# Substitutions in an antibody against a Microbacterium DUF222 protein

The starting design is an antibody Fv, the paired variable domains of a heavy chain (HC) and a light chain (LC), set against a DUF222 domain-containing protein from Microbacterium. All structures and binding effects here are computed, not measured.

Target: MNTTTPGNPDSIVARDHLEDVVDRLADVVDGLLKGHEEVSCMLEFDQAEALAEVLYAGHHADAAARLMHRWVLTEPDWNDDPEQAATARSWLAISVAPSELDDLDG

Starting design: VH: QVHLVQSGSELKKPGASVKVSCKASGYSISDLVIKWVRQAPGQGLEWMGWINEDYGEPAYAQGFTGRFVFSLDTSVDTAFLEISSLKTEDTGIYYCATPGGGEEITILERFYGMAVWGRGTLVTVSS VL: QSVLTQPPSASGTPGQSVNISCSGSSSNIGINDVYWYQQLPGTAPKLLIYRDDERPSGVPDRFSGSKSDTSASLAISGLRSEDEADYYCATGDDKNFSVLFGGGTKLTVL

Predicted complex (target, then binder):
Amino acid sequence: MNTTTPGNPDSIVARDHLEDVVDRLADVVDGLLKGHEEVSCMLEFDQAEALAEVLYAGHHADAAARLMHRWVLTEPDWNDDPEQAATARSWLAISVAPSELDDLDG
Amino acid sequence: QVHLVQSGSELKKPGASVKVSCKASGYSISDLVIKWVRQAPGQGLEWMGWINEDYGEPAYAQGFTGRFVFSLDTSVDTAFLEISSLKTEDTGIYYCATPGGGEEITILERFYGMAVWGRGTLVTVSS
Amino acid sequence: QSVLTQPPSASGTPGQSVNISCSGSSSNIGINDVYWYQQLPGTAPKLLIYRDDERPSGVPDRFSGSKSDTSASLAISGLRSEDEADYYCATGDDKNFSVLFGGGTKLTVL
């Protein structure tokens, strides 16, 4: 029970379930934090990063970046530690598909 | 192609209120970060802040945290700037702007970039 | 609040090149992209440069941007009379997640 190898049918089903629950987690986190800066400011940096890492691993890069952005908006000192600042900025610098940019065919 | 269409000029007296509109077309305004920029007569560009539906509360630059209110009405794809208790120093052109579409962009680019601008709304406050 | 420093004016003759400087700090230009905007008389600003040195579609290649450390520069080669405008640099300020503008440079084409 301790190990499941990739490609095993039970592993494939477990990965599908994991993706489903991370999909729900992304929705829950977005809904919990939207308009609730008091909840965002309760997070420590390590907690915010752990959530962002789970969201990113579950293919929710935009939600992960939004989570980190909401966190830094509530933390006036987020930039004080150089290592923390660099890590937080790396989350904010993740590219996601935009709705508009210069090279659109009109 | 996103376009931002702003309401016409306003002439107001001190103490009145004004509500400037910025209608998005080509895309739903809920997908856009709408920025507001002021330009007083003969002066440079002044950052006021931004609004986006996913973030709930708007963000205001220092100096704009009181009488200035950003809002959205997504049912008509329109952003609003309301200025209450108008002062003569509020006279200026108010622009709305948003990042453009195309290639992938970062959160930083979404919030700092201004590829698409409205034409601006002149608000004149005089006795 | 912090602002980016630009010369208040610049000038050149048709066909020449001109550079417009923009000075900031390690907390803004040093870590964030620089944007340049052109504002023709009586019109809204128009994006000329983003990501320090990239041009949107439709902007002629005689406009170019560069950045070194905490300063940026807009270069305009082959100067034309229609380039007479105000030019603003801008960048992000991560402390407040706000945009910083330069004071603007009025370019006169003589």

Numbering is sequential along each chain, and residues without an HC or LC label belong to the target.

The CDR-H3 loop spans the site. HC Ile107 rests against the helical residues Ala65, His69 and Leu92, while HC Glu104 through HC Thr106 follow the target from Ala93 into a loop ending the stretch at Ala97. The rings of HC Tyr55, HC Phe111 and LC Phe97 gather around His69, and LC Ile31, LC Asn32 and LC Asp94 make polar contacts with Arg89.

## 1. HC glycine 102 to isoleucine and HC arginine 110 to proline

In CDR-H3, the glycine grazes Pro98, Glu100 and Leu101, while the arginine forms a salt bridge with Asp62 and lies near the like-charged Arg66. Adding these substitutions should make binding far weaker. The variant cannot be placed reliably on the target. Proline cannot keep the salt bridge and may distort the loop, but neither substitution is tested alone.

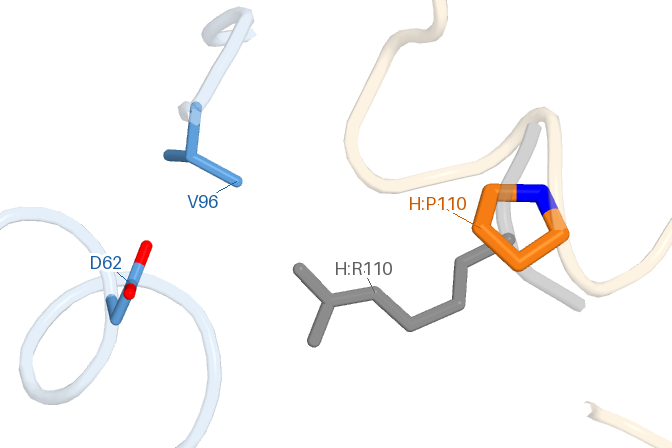
HC arginine 110 to proline near Asp62 and Val96, with the old side chain gray, the new one orange and target residues blue. These views use one predicted model apiece and draw its polar contacts as dashes; the text counts only contacts that most of the models share.

## 2. HC leucine 108 to lysine and LC proline 56 to histidine

The CDR-H3 leucine leans on Leu92, while the CDR-L2 proline has no consistent target contact. This variant's affinity is estimated to be far below that of the best design so far, still the starting one. No dependable binding arrangement emerges. Putting a charge into a hydrophobic contact is a plausible cause, though the histidine may contribute.

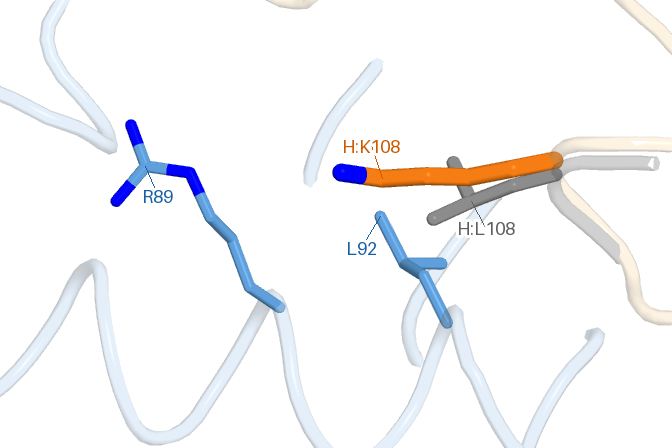
HC leucine 108 to lysine, with Arg89 and Leu92.

## 3. HC isoleucine 105 to leucine

This CDR-H3 residue hydrogen-bonds to Val96, backbone to backbone. Against the best design so far, the substitution likely loses on binding. Leucine only brushes Ser95, the Val96 bond disappears, and HC Glu104 loses its packing against Ser95. Isoleucine branches right next to the backbone, which may help hold the extended shape that this pairing needs.

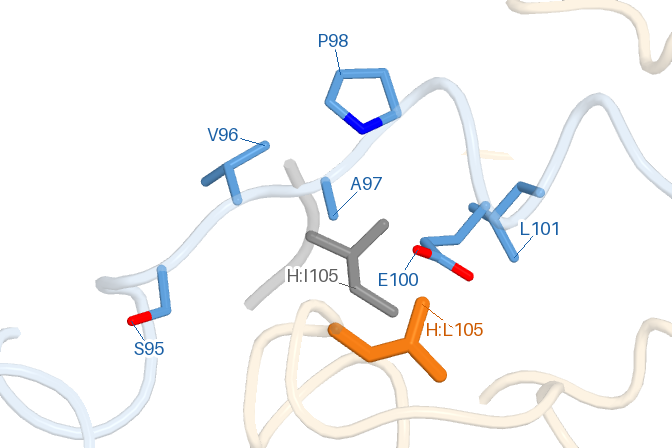
HC isoleucine 105 to leucine, with Ser95, Val96, Ala97 and Pro98.

## 4. LC tyrosine 50 to phenylalanine

This framework tyrosine makes no lasting contact with the target. The predicted effect of the substitution on binding is about nil, and it is not kept. Phenylalanine makes no lasting contact either, suggesting that the hydroxyl adds little.

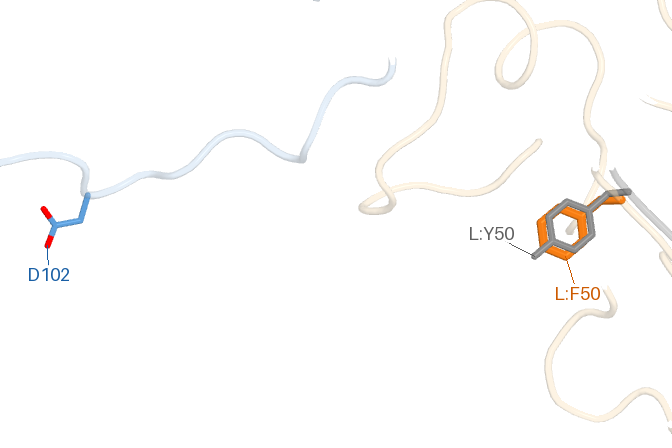
LC tyrosine 50 to phenylalanine, with Asp102.

## 5. LC serine 57 to threonine

This CDR-L2 serine has no regular partner on the target. When introduced here, threonine is expected to leave binding much as it is, so serine stays. The added methyl group apparently finds nothing to grip.

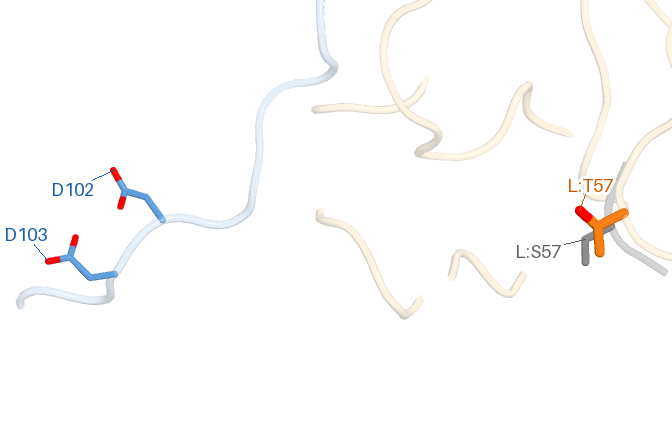
LC serine 57 to threonine, with Asp102 and Asp103.

## 6. HC tyrosine 27 to leucine

In CDR-H1, this tyrosine lies against Glu100. Swapping in leucine should make little difference to binding, and the change is not carried forward. Leucine keeps no stable contact, so the Glu100 packing is probably dispensable. A visible contact need not be a valuable one.

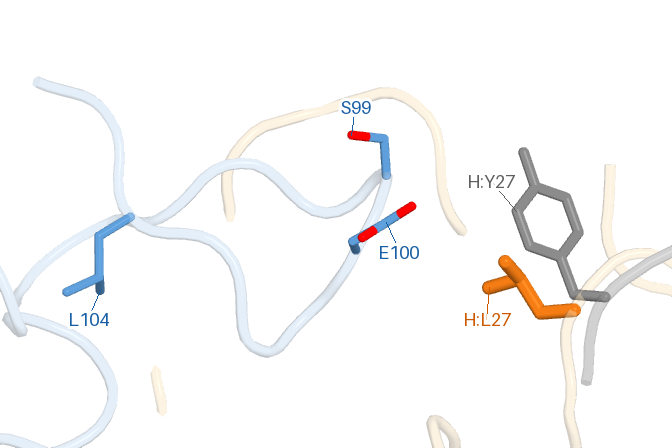
HC tyrosine 27 to leucine, with Ser99, Glu100 and Leu104.

## 7. HC phenylalanine 111 to leucine and HC alanine 115 to methionine

Both lie in CDR-H3, where the phenylalanine presses on His69 and the alanine has no steady partner. The variant's estimated affinity is much lower than that of the best design so far. Its position on the target is uncertain. Leucine may be a poor replacement for a flat ring against histidine, or the bulkier methionine may disturb the loop.

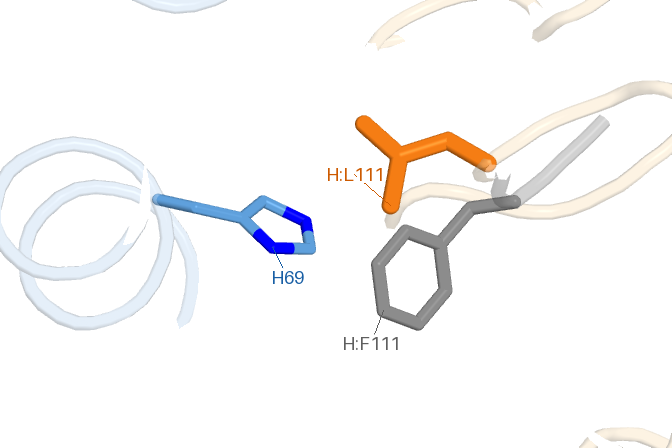
HC phenylalanine 111 to leucine beside His69, with the variant laid onto the earlier design's pose.

## 8. HC phenylalanine 111 to proline

Here only the ring against His69 is replaced. Compared with the best design so far, proline likely loses heavily on binding. Again there is no trustworthy placement. This single substitution shows that the position is sensitive, although the cause could be the missing ring or proline's constraint on the backbone.

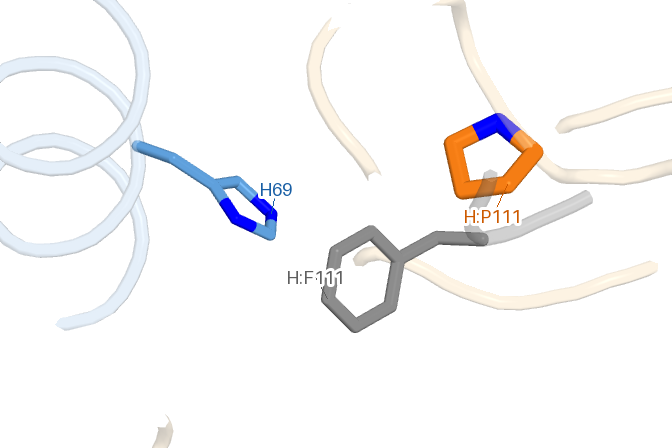
HC phenylalanine 111 to proline beside His69, with the variant laid onto the earlier design's pose.

## 9. HC glycine 102 to aspartate

This glycine only skims Pro98, Glu100 and Leu101. The computed effect of aspartate on binding is negligible, and glycine remains. Aspartate just reaches Pro98, so it probably sits in solvent, where its charge matters little.

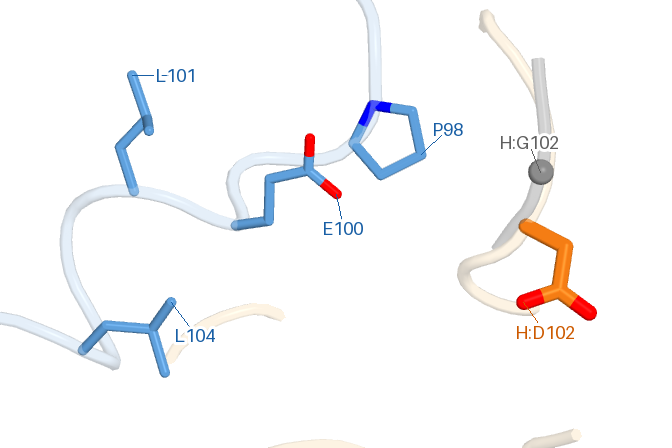
HC glycine 102 to aspartate, with Pro98, Glu100, Leu101 and Leu104.

## 10. HC proline 99 to lysine and HC glycine 102 to valine

The same lightly engaged glycine changes along with a CDR-H3 proline that lacks steady target contact. Introduced together, the substitutions are predicted to have little effect on binding, and neither is kept. Neither new residue settles against the target, and packing is lost between HC Glu104 and Ser95 and between HC Ile107 and Ala65. The contacts do not explain why these losses cost so little. Tolerance of aspartate and valine at HC 102 does suggest that proline is the larger problem in variant 1.

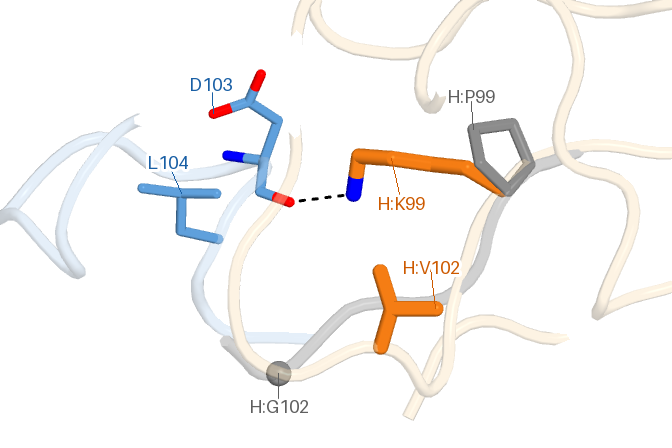
HC glycine 102 to valine and HC proline 99 to lysine, with Asp103 and Leu104 and the old binder laid onto the new pose.

## 11. HC phenylalanine 111 to tyrosine and LC proline 56 to valine

The phenylalanine sits against His69, and the proline has no persistent target contact. Adding this pair should make binding tighter, and the variant becomes the best design so far.

Tyrosine keeps the packing and adds a hydrogen bond to His69, while valine stays unengaged. The antibody shifts: HC Trp50 stops packing against Leu73, and HC Tyr55 gives up its His69 hydrogen bond and Arg70 packing. Histidine is both aromatic and polar, so a ring bearing a hydroxyl plausibly suits it, though a contribution from valine cannot be excluded.

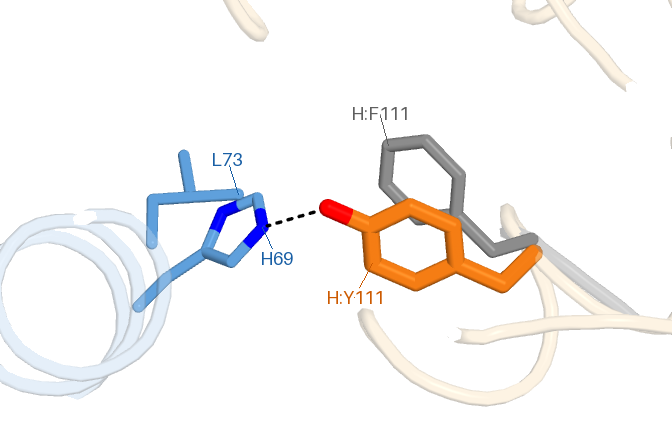
HC phenylalanine 111 to tyrosine, with His69 and Leu73 and the old binder laid onto the new pose.

## 12. HC tyrosine 27 to lysine and HC tyrosine 111 to tryptophan

HC Tyr27 now just brushes Leu104, while HC Tyr111 packs and hydrogen-bonds with His69. This variant's affinity is estimated to be far below that of variant 11, which remains the best design so far.

Lysine finds no steady partner, and tryptophan meets His69 without the hydrogen bond. The antibody shifts again, restoring the HC Trp50 and HC Tyr55 contacts lost in variant 11. The missing bond and larger ring may outweigh those gains, but lysine's share is unknown.

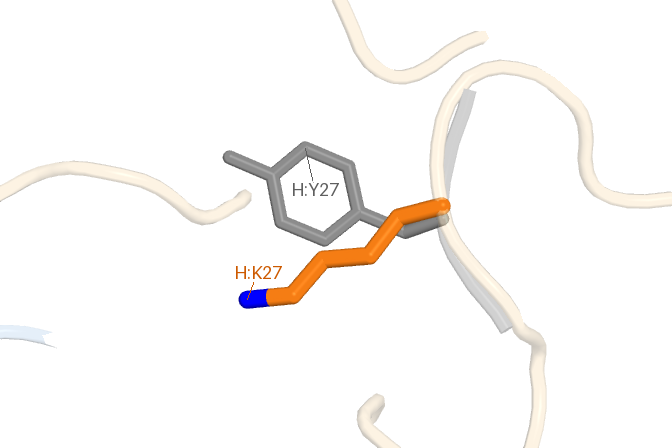
HC tyrosine 27 to lysine, with the old binder laid onto the new pose and no target residue close enough to draw.

## 13. HC tyrosine 55 to arginine

This CDR-H2 tyrosine still rests on His69. Against the best design so far, arginine likely loses on binding. It gives up that packing and only grazes Leu73. A flexible, charged side chain probably cannot reproduce the ring's broad contact.

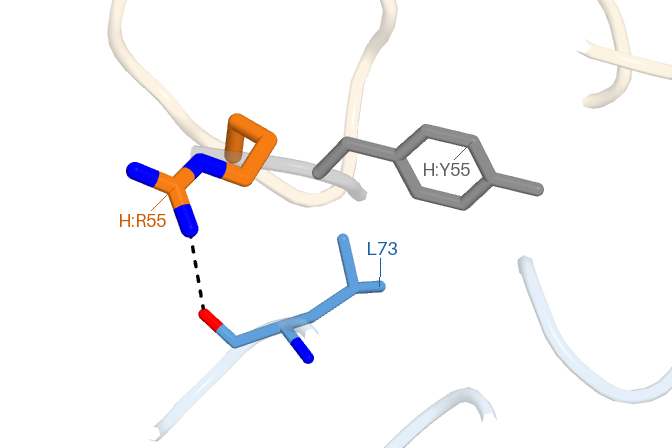
HC tyrosine 55 to arginine, with Leu73 and the old binder laid onto the new pose.

## 14. HC tyrosine 55 to aspartate

The same ring against His69 now gives way to a short acidic side chain. The predicted effect on binding is strongly unfavorable. The antibody shifts, and aspartate scarcely reaches His69 and Arg70. Since both charges fare poorly, lost aromatic packing is the simplest shared explanation.

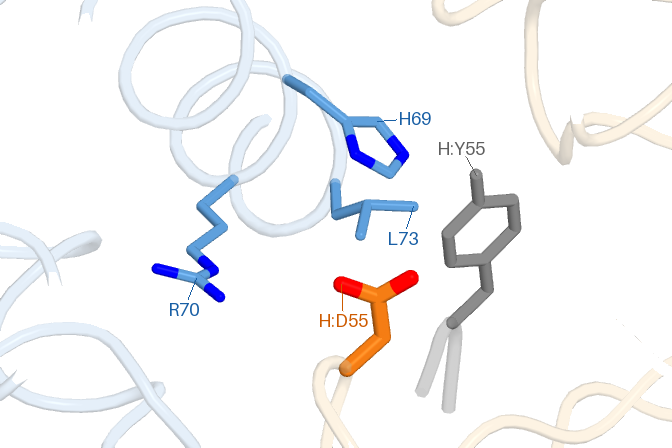
HC tyrosine 55 to aspartate, with His69, Arg70 and Leu73.

## 15. HC threonine 106 to serine

This CDR-H3 threonine contacts Ala93 and Ile94. When introduced here, serine is predicted to improve binding, and it is kept. Serine retains only the Ala93 packing, but HC Leu108 gains contact with Arg89. Removing a methyl group may let the loop settle more snugly against the helix.

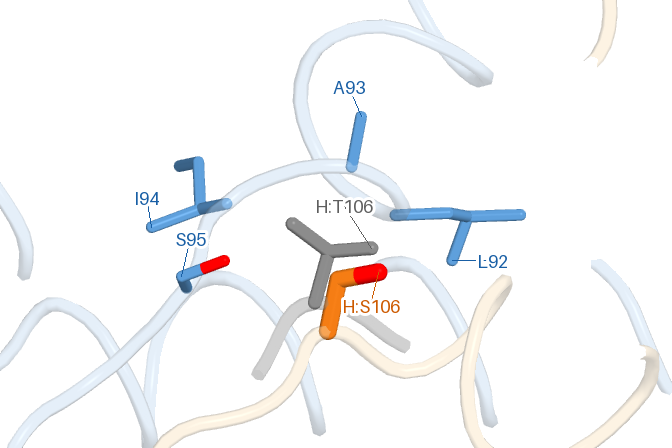
HC threonine 106 to serine, with Leu92, Ala93, Ile94 and Ser95.

## The resulting design and what the target wants

The overall best is variant 15, which carries HC phenylalanine 111 to tyrosine, LC proline 56 to valine and HC threonine 106 to serine. It is predicted to bind far better than the starting design, with a confidently modelled interface.

Final design: VH: QVHLVQSGSELKKPGASVKVSCKASGYSISDLVIKWVRQAPGQGLEWMGWINEDYGEPAYAQGFTGRFVFSLDTSVDTAFLEISSLKTEDTGIYYCATPGGGEEISILERYYGMAVWGRGTLVTVSS VL: QSVLTQPPSASGTPGQSVNISCSGSSSNIGINDVYWYQQLPGTAPKLLIYRDDERVSGVPDRFSGSKSDTSASLAISGLRSEDEADYYCATGDDKNFSVLFGGGTKLTVL

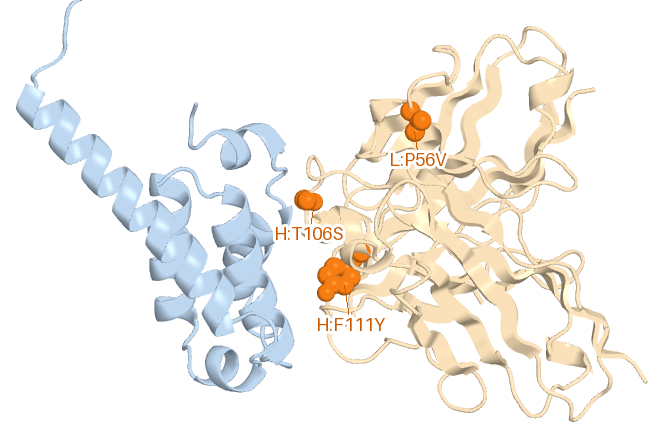
The final complex, with the target pale blue, the binder pale orange and side chains that differ from the start as orange spheres.

The predictions favor aromatic rings around His69, with tyrosine the best residue tried at both HC 55 and HC 111. Along CDR-H3, they favor isoleucine at HC 105, a small serine at HC 106 against Ala93, and probably a hydrophobic side chain at HC 108 against Arg89, Leu92 and Ala93.

Other contacts are modelled but untested by substitution. HC Ile107 packs among Ala65, His69 and Leu92 and, like HC Leu108, bonds to the Leu92 backbone. LC Phe97 covers Val72, Trp78 and Leu92. The acidic LC Asp94 pairs with Arg89, supported by hydrogen bonds from LC Ile31 and LC Asn32, and LC Arg51 hydrogen-bonds to Ser95.

The predictions argue against charge at HC 55 and proline at HC 111. Less certainly, because the evidence comes from paired substitutions, they disfavor lysine at HC 108, proline at HC 110, and leucine or tryptophan at HC 111. Single changes at the margins do little, so the predictions favor small adjustments that preserve the rings around His69 and the backbone pairing of CDR-H3.